# Minibinder design against a Segniliparus barstar-domain protein

The target is a protein from Segniliparus containing a barstar (barnase inhibitor) domain, and the sequence used may cover only one domain.

Target sequence: MSEATREGSAFEILVGEPGHFDSSASLLAAEGNIVRFIRGHKAPTKAALLDEFAAALQFPFSFGHNWDALSDSLADLDWLGVAFGYYIVIWDADKFLAAEPEALETFVKIVQDANLTWANSQRKPFKVVLQVSQDKAEQVKAAWARVAGPIPAAAHDTGWD

The starting design is a helical minibinder of 63 residues: SLLRLFRRLLEARSFDEFYDAYREFIAEYRRLAREGASEEDERLYQQALQMQRRWIEEEARRQ

Co-folded model of the target and the binder:
């Protein structure tokens, strides 16, 4: 299995309990990034995912609540202010789209497109970080790798306290 | 070295130049921190965080 580089991947995995990422999220924010959280257990379907994203990222009132609207919104986040990068942390990634797994490929493509858009236009990272407990880590890595390619460990994972 | 990367932060003349140097600085600090960063490395890191806040504030005014 080839190891994906962090620079070349739109996704990273963080193995640990949700409470462990608070320090890493604070560190990312202190370094000039915008960090937002998606509750994976509240996003089991496409419709719920769109609601979670709109709330967490404070999408404009005009958000169309569909894949195209999500794609457009992730490529343009200026209402959130100036930042050096964007990190979206999905809690309990094993539950994210678990009731609608066929939607995962479309979501992954949207995130990959956003990642390239930010890299090409302003040279900023745009990453989705998949938080998963130790006992679900291999399951999540395998499922997401089928559509996204190999998922590297989070760059700010210092053993997550 | 981390000091060389820090000097690039001080020498940056634009938001883009600062950001390029800043990304490399943060990556190098992370590498050193895994092996045990020195007090000097940590001081440079904290100064870099203060510099980036100033650069972000200035860039926001240009919007």
């Amino acid at each position: 299995m080839s190891e994906a580089t962090r620079e070349g991947s739109a996704f990273e995995i963080l193995v640990g309990e949700p409470g462990h990422f608070d320090s890493s999220a604070s560190l990312l924010a202190a370094e000039g990034n915008i960090v937002r959280f998606i509750r994976g257990h509240k996003a089991p379907t496409k419709a719920a995912l769109l609601d979670e994203f709109a709330a967490a990222l404070q999408f404009p009132f005009s958000f169309g609540h569909n894949w195209d609207a999500l794609s457009d919104s992730l490529a343009d986040l200026d209402w959130l202010g100036v930042a050096f990068g964007y990190y979206i942390v999905i809690w309990d990634a094993d539950k994210f789209l678990a009731a609608e797994p066929e939607a995962l490929e479309t979501f992954v493509k949207i995130v990959q497109d956003a990642n390239l858009t930010w890299a090409n236009s302003q040279r900023k990272p745009f990453k989705v970080v998949l938080q998963v407990s130790q006992d679900k880590a291999e399951q999540v890595k395998a499922a997401w790798a089928r559509v996204a390619g190999p998922i590297p460990a989070a760059a700010h994972d210092t053993g997550w306290d | 070295s981390l000091l060389r990367l820090f000097r690039r932060l001080l020498e940056a003349r634009s938001f883009d130049e600062f950001y390029d140097a800043y990304r490399e600085f943060i990556a190098e600090y992370r590498r050193l921190a895994r092996e045990g960063a020195s007090e000097e490395d940590e001081r440079l890191y904290q100064q870099a965080l203060q510099m980036q806040r100033r650069w972000i504030e200035e860039e926001a005014r240009r919007q």

The site includes a helical stretch of the target around Ala30 and Glu31, a loop bearing Val82 and Phe84, and another bearing Arg123 and Lys124. The binder faces it with its second and third helices. No binder here has been made or tested; all structures and outcomes are computed.

Each round modifies the current lead, the best design so far, and is compared with it. Replacements always refer to the binder.

## 1. Leu49Ile and Gln63Glu

Leu49, in the third helix, packs against target Glu31, while the terminal Gln63 only grazes target Val82. The double variant is predicted to be a weaker binder than the starting design and is dropped. It has no reliably modelled pose, and the effects of the two replacements cannot be separated.

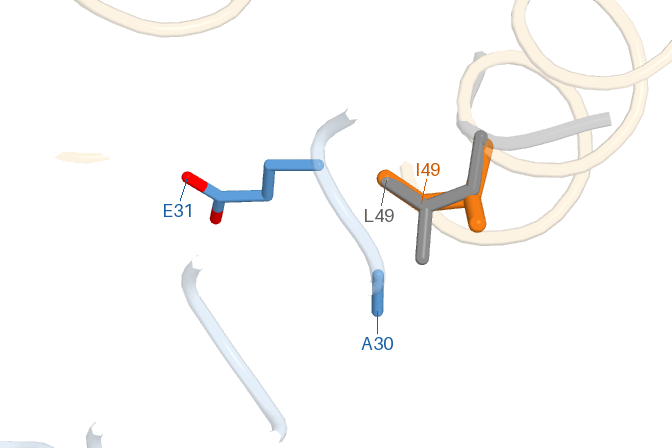
Leu49Ile beside target Ala30 and Glu31, with the old side chain gray, the new one orange and target residues blue, as in all close-ups. Dashes in these pictures mark polar contacts in a single prediction; the text goes by what most predictions agree on, which may be fewer bonds.

## 2. Arg23Phe and Tyr45Met

Arg23, in the second helix, lies near the like-charged target Arg123. Tyr45, in the third, packs against and hydrogen-bonds to target Glu31. The pair is predicted to be strongly destabilizing for binding and is dropped. No dependable pose emerges. Losing the tyrosine hydroxyl may contribute, but neither replacement is isolated.

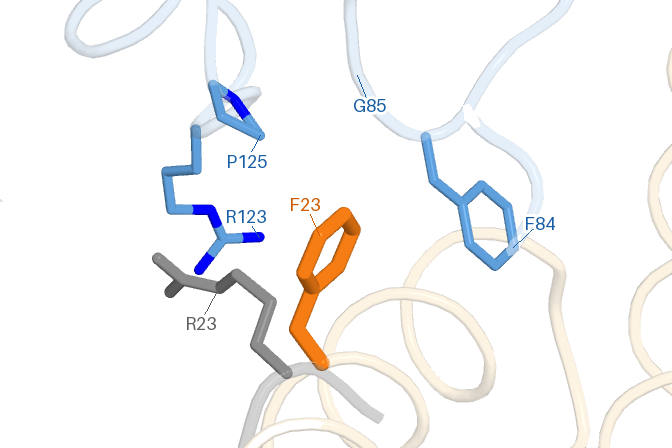
Arg23Phe with target Phe84, Arg123 and Pro125.

## 3. Gln52Gly

Gln52, in the third helix, hydrogen-bonds to the backbone of target Ala30 and packs against target Phe84. According to the prediction, glycine makes the binder much better at holding the target, and the variant becomes the current lead. Gly52 only brushes Phe84, so its own contacts do not explain the gain. Removing the side chain may let the helix settle more comfortably against the target.

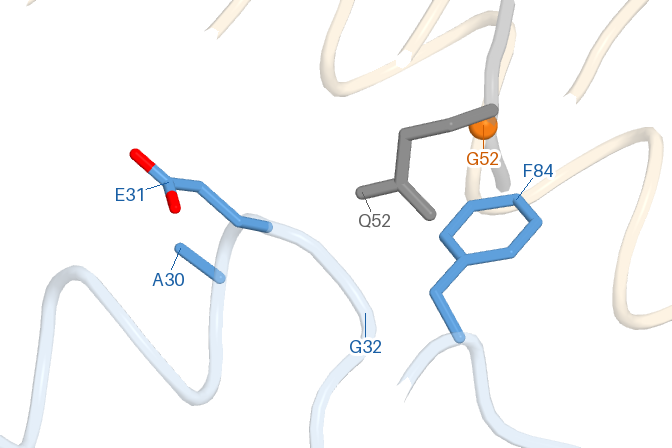
Gln52Gly with target Ala30, Glu31, Gly32 and Phe84.

## 4. Arg30Met

Arg30, in the second helix, forms a salt bridge with target Glu31. The methionine variant is predicted to be a much weaker binder than the current lead and is dropped. Its pose is uncertain. Methionine retains length but offers neither charge nor strong hydrogen bonding, which probably suits this polar spot poorly.

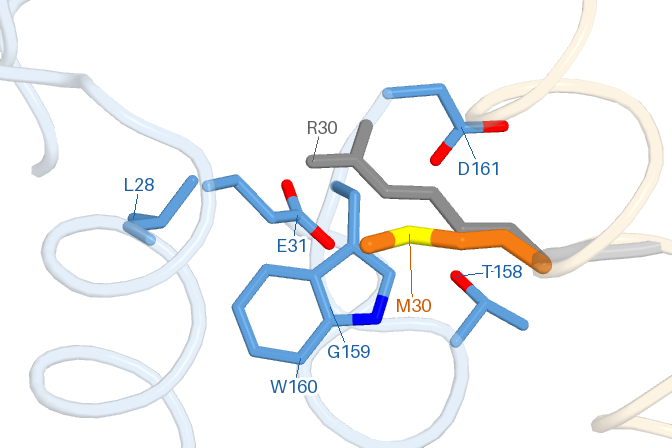
Arg30Met, laid onto the earlier design's pose, with target Leu28, Glu31 and Trp160.

## 5. Leu49Asn

Leu49 now rests against target Ala30 and Glu31. Asparagine is predicted to destabilize binding, so leucine stays. Asn49 touches the same two residues, and binder Tyr45 gains packing against target Leu27. The contacts give no clear explanation, although a polar amide may cover this surface less favorably than a hydrophobic side chain.

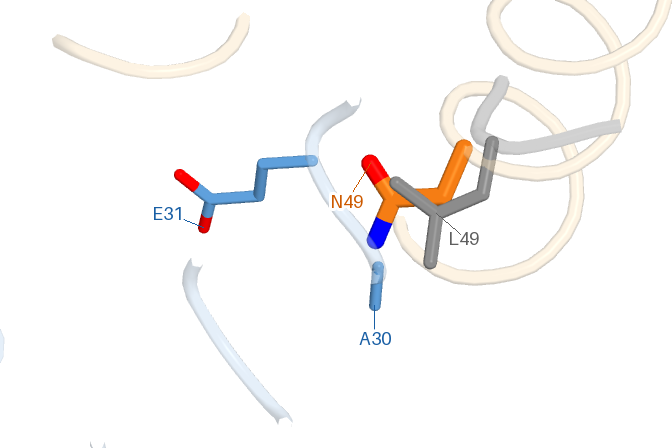
Leu49Asn with target Ala30 and Glu31.

## 6. Glu42Lys and Ile56Leu

Both positions lie in the third helix. Glu42 has no persistent target contact, whereas Ile56 packs against target Gly32, Val82 and Phe84. The prediction has the pair holding the target better, and both replacements enter the current lead.

Leu56 keeps those contacts and adds target Ala83, while binder Phe15 loses its packing on Val82. Lys42 makes no steady contact. Leucine may fit this nonpolar patch better, but the lysine could also contribute through overall charge or helix stability.

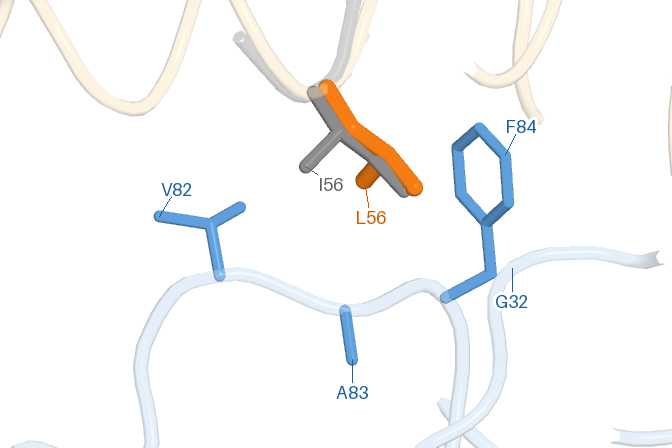
Ile56Leu with target Gly32, Val82, Ala83 and Phe84.

## 7. Arg30Glu

In the current lead, Arg30 pairs with target Glu31 and also packs against and hydrogen-bonds to target His156. The glutamate variant is a weaker binder by prediction and is dropped.

Glu30 keeps both His156 interactions and reaches target Trp160, but places a negative charge near Glu31. Elsewhere, binder Arg34 approaches the like-charged target Arg6, and binder Asp16 loses its salt bridge to target Arg123. Repulsion from Glu31 probably hurts, while the retained hydrogen bond may explain why the loss is milder than with methionine.

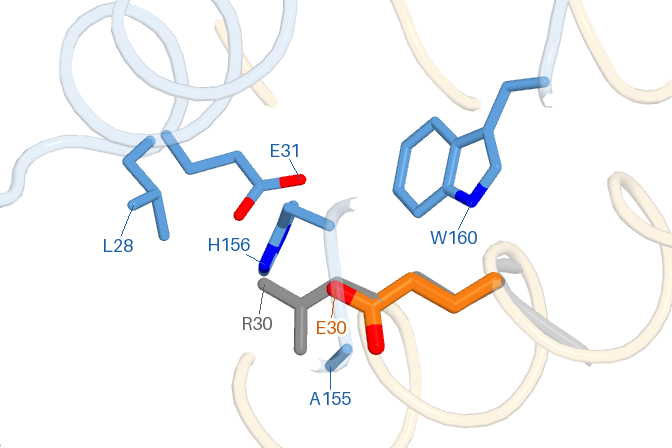
Arg30Glu with target Glu31, His156 and Trp160.

## 8. Asp16Pro and Tyr22Glu

In the second helix, Asp16 forms a salt bridge with target Arg123. Tyr22 packs against target Glu31 and Phe84 and hydrogen-bonds to the Glu31 backbone. The pair is computed to be strongly destabilizing for binding and is dropped. The variant cannot be placed reliably. Proline may disturb the helix, and glutamate substitutes a negative charge for a ring near Glu31; either could be responsible.

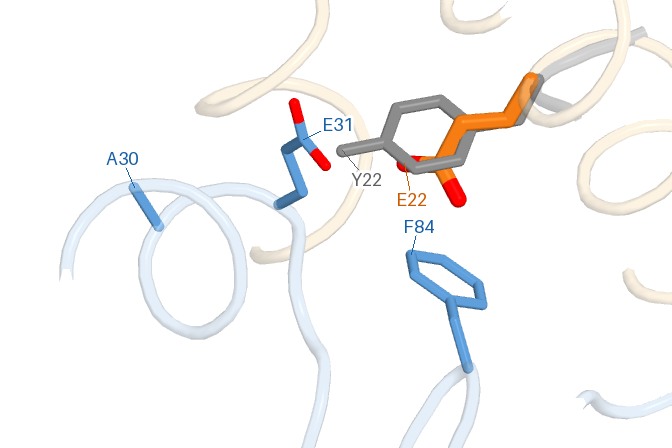
Tyr22Glu, laid onto the earlier design's pose, with target Ala30, Glu31 and Phe84.

## 9. Asp20Thr

Asp20, one helical turn from Asp16, also pairs with target Arg123. According to the prediction, threonine leaves the binder about equally good at holding the target, and the current lead is retained. Thr20 has no lasting target contact, suggesting that this salt bridge contributes little.

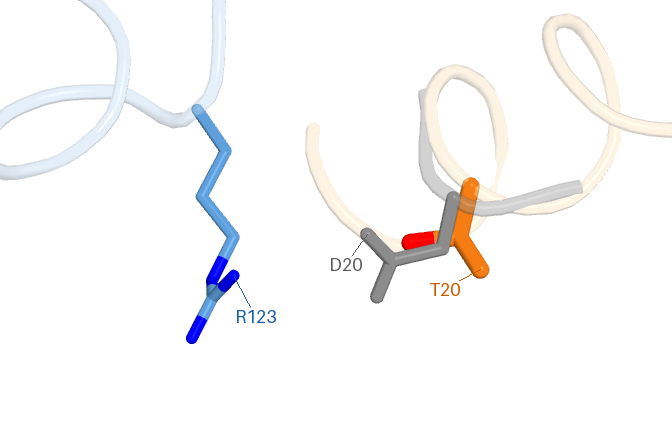
Asp20Thr with target Arg123.

## 10. Tyr45Arg

Tyr45 provides packing and a hydrogen bond to target Glu31. The arginine variant is expected to be a weaker binder and is dropped. Arg45 forms a salt bridge with Glu31 but loses the packing, and the bridge between binder Asp16 and target Arg123 disappears. The new charge pair apparently does not compensate for the ring, perhaps because binder Arg30 already pairs with Glu31.

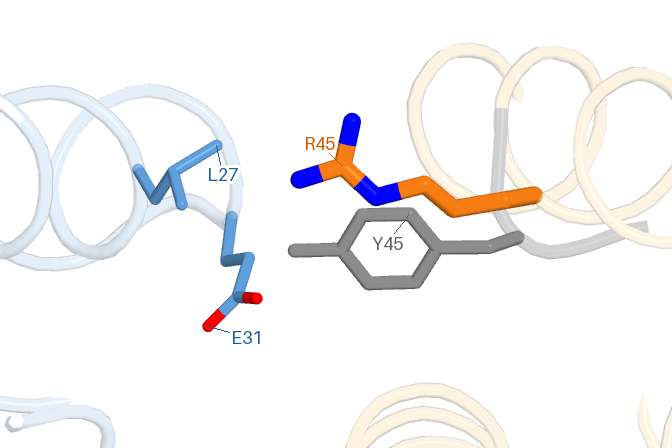
Tyr45Arg with target Leu27 and Glu31.

## 11. Gly52Leu

Gly52 makes only glancing contact with target Phe84. The predicted effect of leucine is a large destabilization of binding, so glycine stays. No credible pose is obtained. Together with the original glutamine, this suggests too little room for a sizable side chain, even a hydrophobic one.

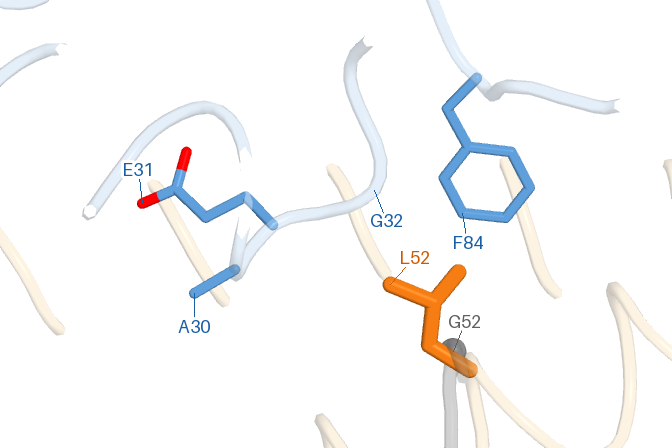
Gly52Leu with target Ala30, Glu31, Gly32 and Phe84.

## 12. Tyr22Trp and Ile26Val

Tyr22 contacts target Phe84 and Glu31, including the backbone hydrogen bond, and Ile26, one turn along, packs against Glu31. In the prediction, the pair makes the binder worse at holding the target, and it is dropped.

Trp22 keeps the packing but loses the hydrogen bond, and the shorter Val26 scarcely reaches Glu31. Binder Asp16 also loses its salt bridge. Either replacement could loosen the fit around Glu31.

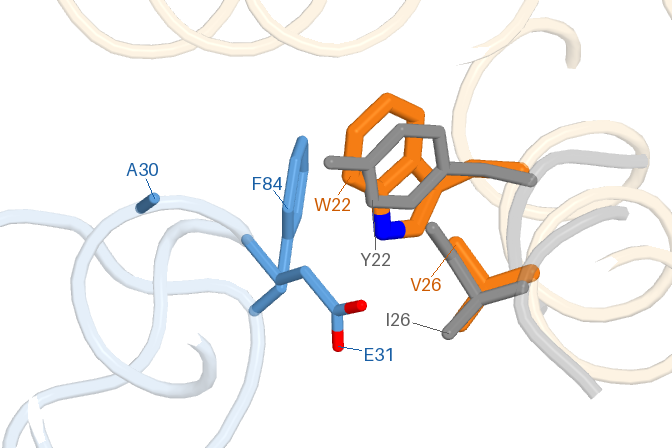
Tyr22Trp and Ile26Val with target Ala30, Glu31 and Phe84.

## 13. Asp16Arg and Leu56Val

Asp16 pairs with target Arg123, and Leu56 covers target Gly32, Val82, Ala83 and Phe84. The double variant is predicted to be a much weaker binder and is dropped.

Arg16 packs against Arg123, bringing two positive charges together. Val56 loses Gly32 and Ala83, although binder Phe15 regains Val82. Repulsion and an underfilled patch are both plausible causes.

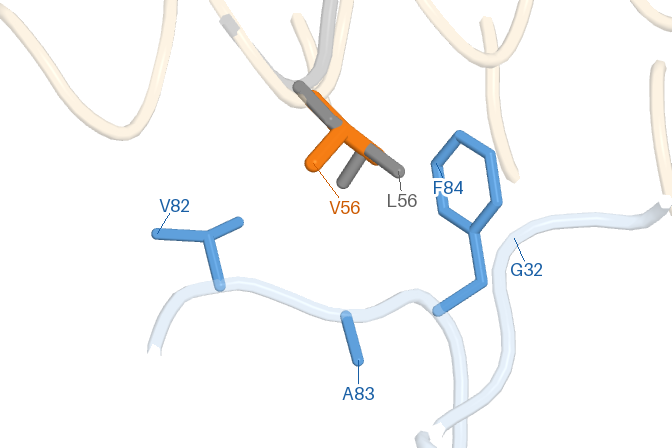
Leu56Val with target Gly32, Val82, Ala83 and Phe84.

## 14. Tyr19Glu and Tyr22Glu

Tyr19, in the second helix, packs against target Phe84 and Lys124 and hydrogen-bonds to the backbones of Phe84 and Arg123. Tyr22 spans target Glu31 and Phe84. The pair is predicted to destabilize binding severely and is dropped. No trustworthy pose results. Two charges replacing the rings around Phe84 may be the cause. Both variants containing Tyr22Glu fare poorly, but neither isolates it.

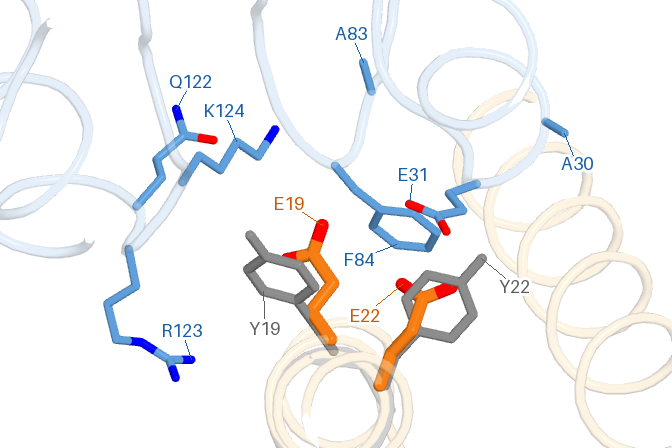
Tyr19Glu and Tyr22Glu, laid onto the earlier design's pose, with target Glu31, Phe84, Arg123 and Lys124.

## 15. Gly52Glu

Gly52 lies at the edge of contact with target Phe84. According to the prediction, glutamate makes the binder much worse at holding the target, and glycine stays. The pose is again unresolved. Glutamine, leucine and glutamate all trail glycine by a wide margin despite differing chemistry, which points to size as the shared problem.

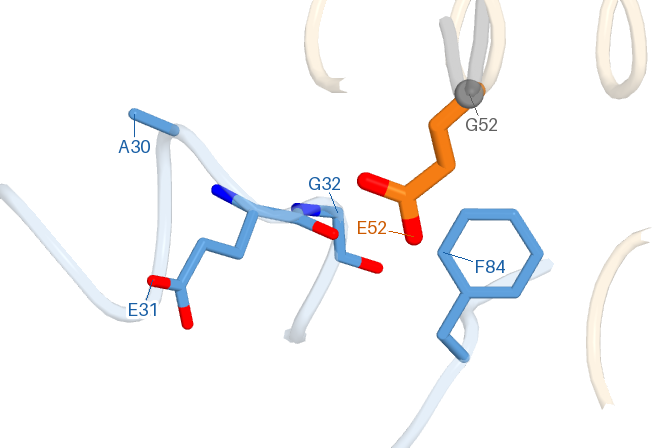
Gly52Glu, laid onto the earlier design's pose, with target Ala30, Glu31, Gly32 and Phe84.

## 16. Asp16Glu

Asp16 supplies a salt bridge to target Arg123. The glutamate variant is predicted to bind about as well as the current lead, which is retained. Glu16 has no steady target contact, and binder Arg30 loses its packing on target His156. This bridge therefore seems dispensable, although that does not mean the position tolerates proline or a positive charge.

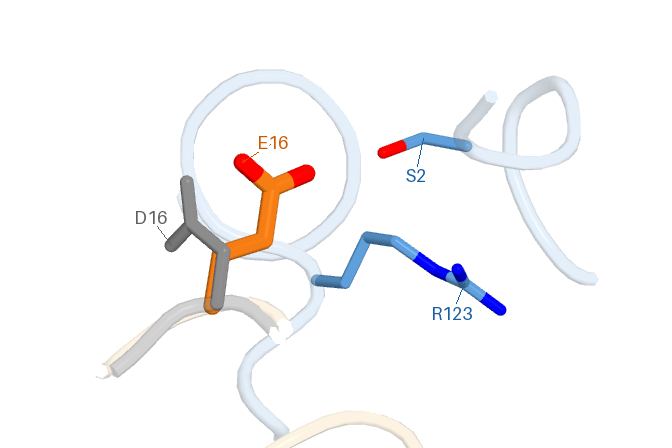
Asp16Glu with target Ser2 and Arg123.

## 17. Tyr19Gln

Tyr19 lies against target Phe84 and Lys124, with hydrogen bonds to the Phe84 and Arg123 backbones. Glutamine is predicted to stabilize binding, and the variant becomes the current lead.

Gln19 preserves the packing and hydrogen-bonds to the backbones of target Gln122 and Arg123. Binder Arg23 also gains a hydrogen bond to the Arg123 backbone. A slimmer, neutral amide, able both to donate and to accept hydrogen bonds, may match this loop better than the ring.

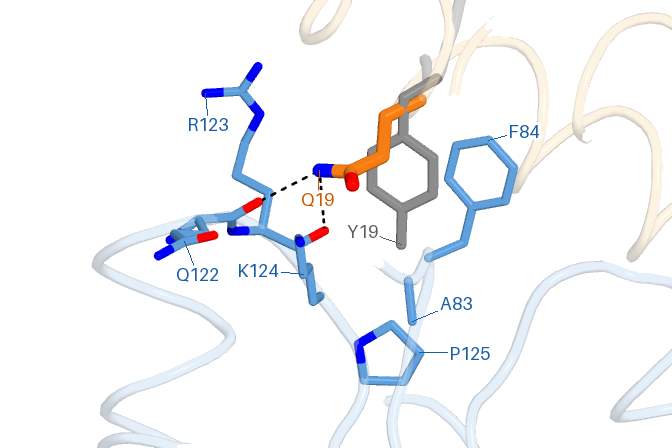
Tyr19Gln with target Phe84, Gln122, Arg123 and Lys124.

## The resulting design

The best design overall carries Tyr19Gln, Glu42Lys, Gln52Gly and Ile56Leu. It is predicted to bind far better than the starting design, and its interface is modelled with confidence.

Final sequence: SLLRLFRRLLEARSFDEFQDAYREFIAEYRRLAREGASEEDKRLYQQALQMGRRWLEEEARRQ

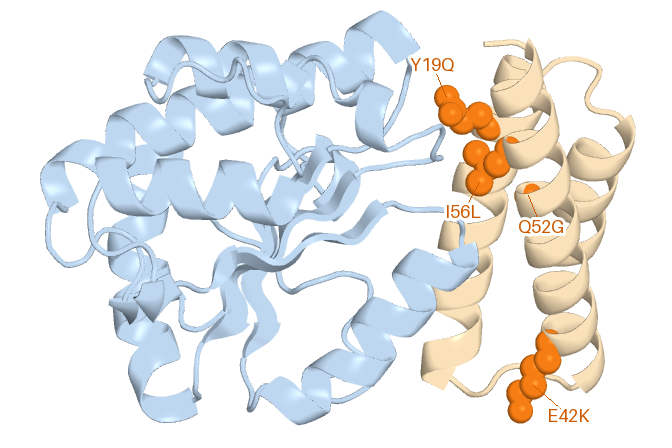
The whole final complex, with the target pale blue, the binder pale orange and the side chains that differ from the start as orange spheres.

## What the target wants from a binder

The predictions favor an interface built around target Phe84 and Glu31. Binder Phe15, Phe18, Gln19, Tyr22 and Leu56 surround Phe84, although the two phenylalanines are never varied. Position 52 shows the clearest preference, for glycine. Leucine at 56 covers the neighboring nonpolar patch, but its benefit is seen only together with Lys42.

Around Glu31, the predictions favor arginine at binder position 30 for a salt bridge, tyrosine at 45 for packing and hydrogen bonding, and hydrophobic leucine at 49. Tyr22 and Ile26 appear worth keeping, on the evidence of paired replacements. At the target's Arg123 loop, backbone hydrogen bonds from Gln19 and Arg23 accompany the predicted gain, whereas the salt bridges from Asp16 and Asp20 each appear expendable.

The predictions disfavor sizable side chains at binder position 52, methionine or glutamate at 30, arginine at 45 and asparagine at 49. Less certainly, they argue against glutamate at 22, valine at 56, and proline or arginine at 16.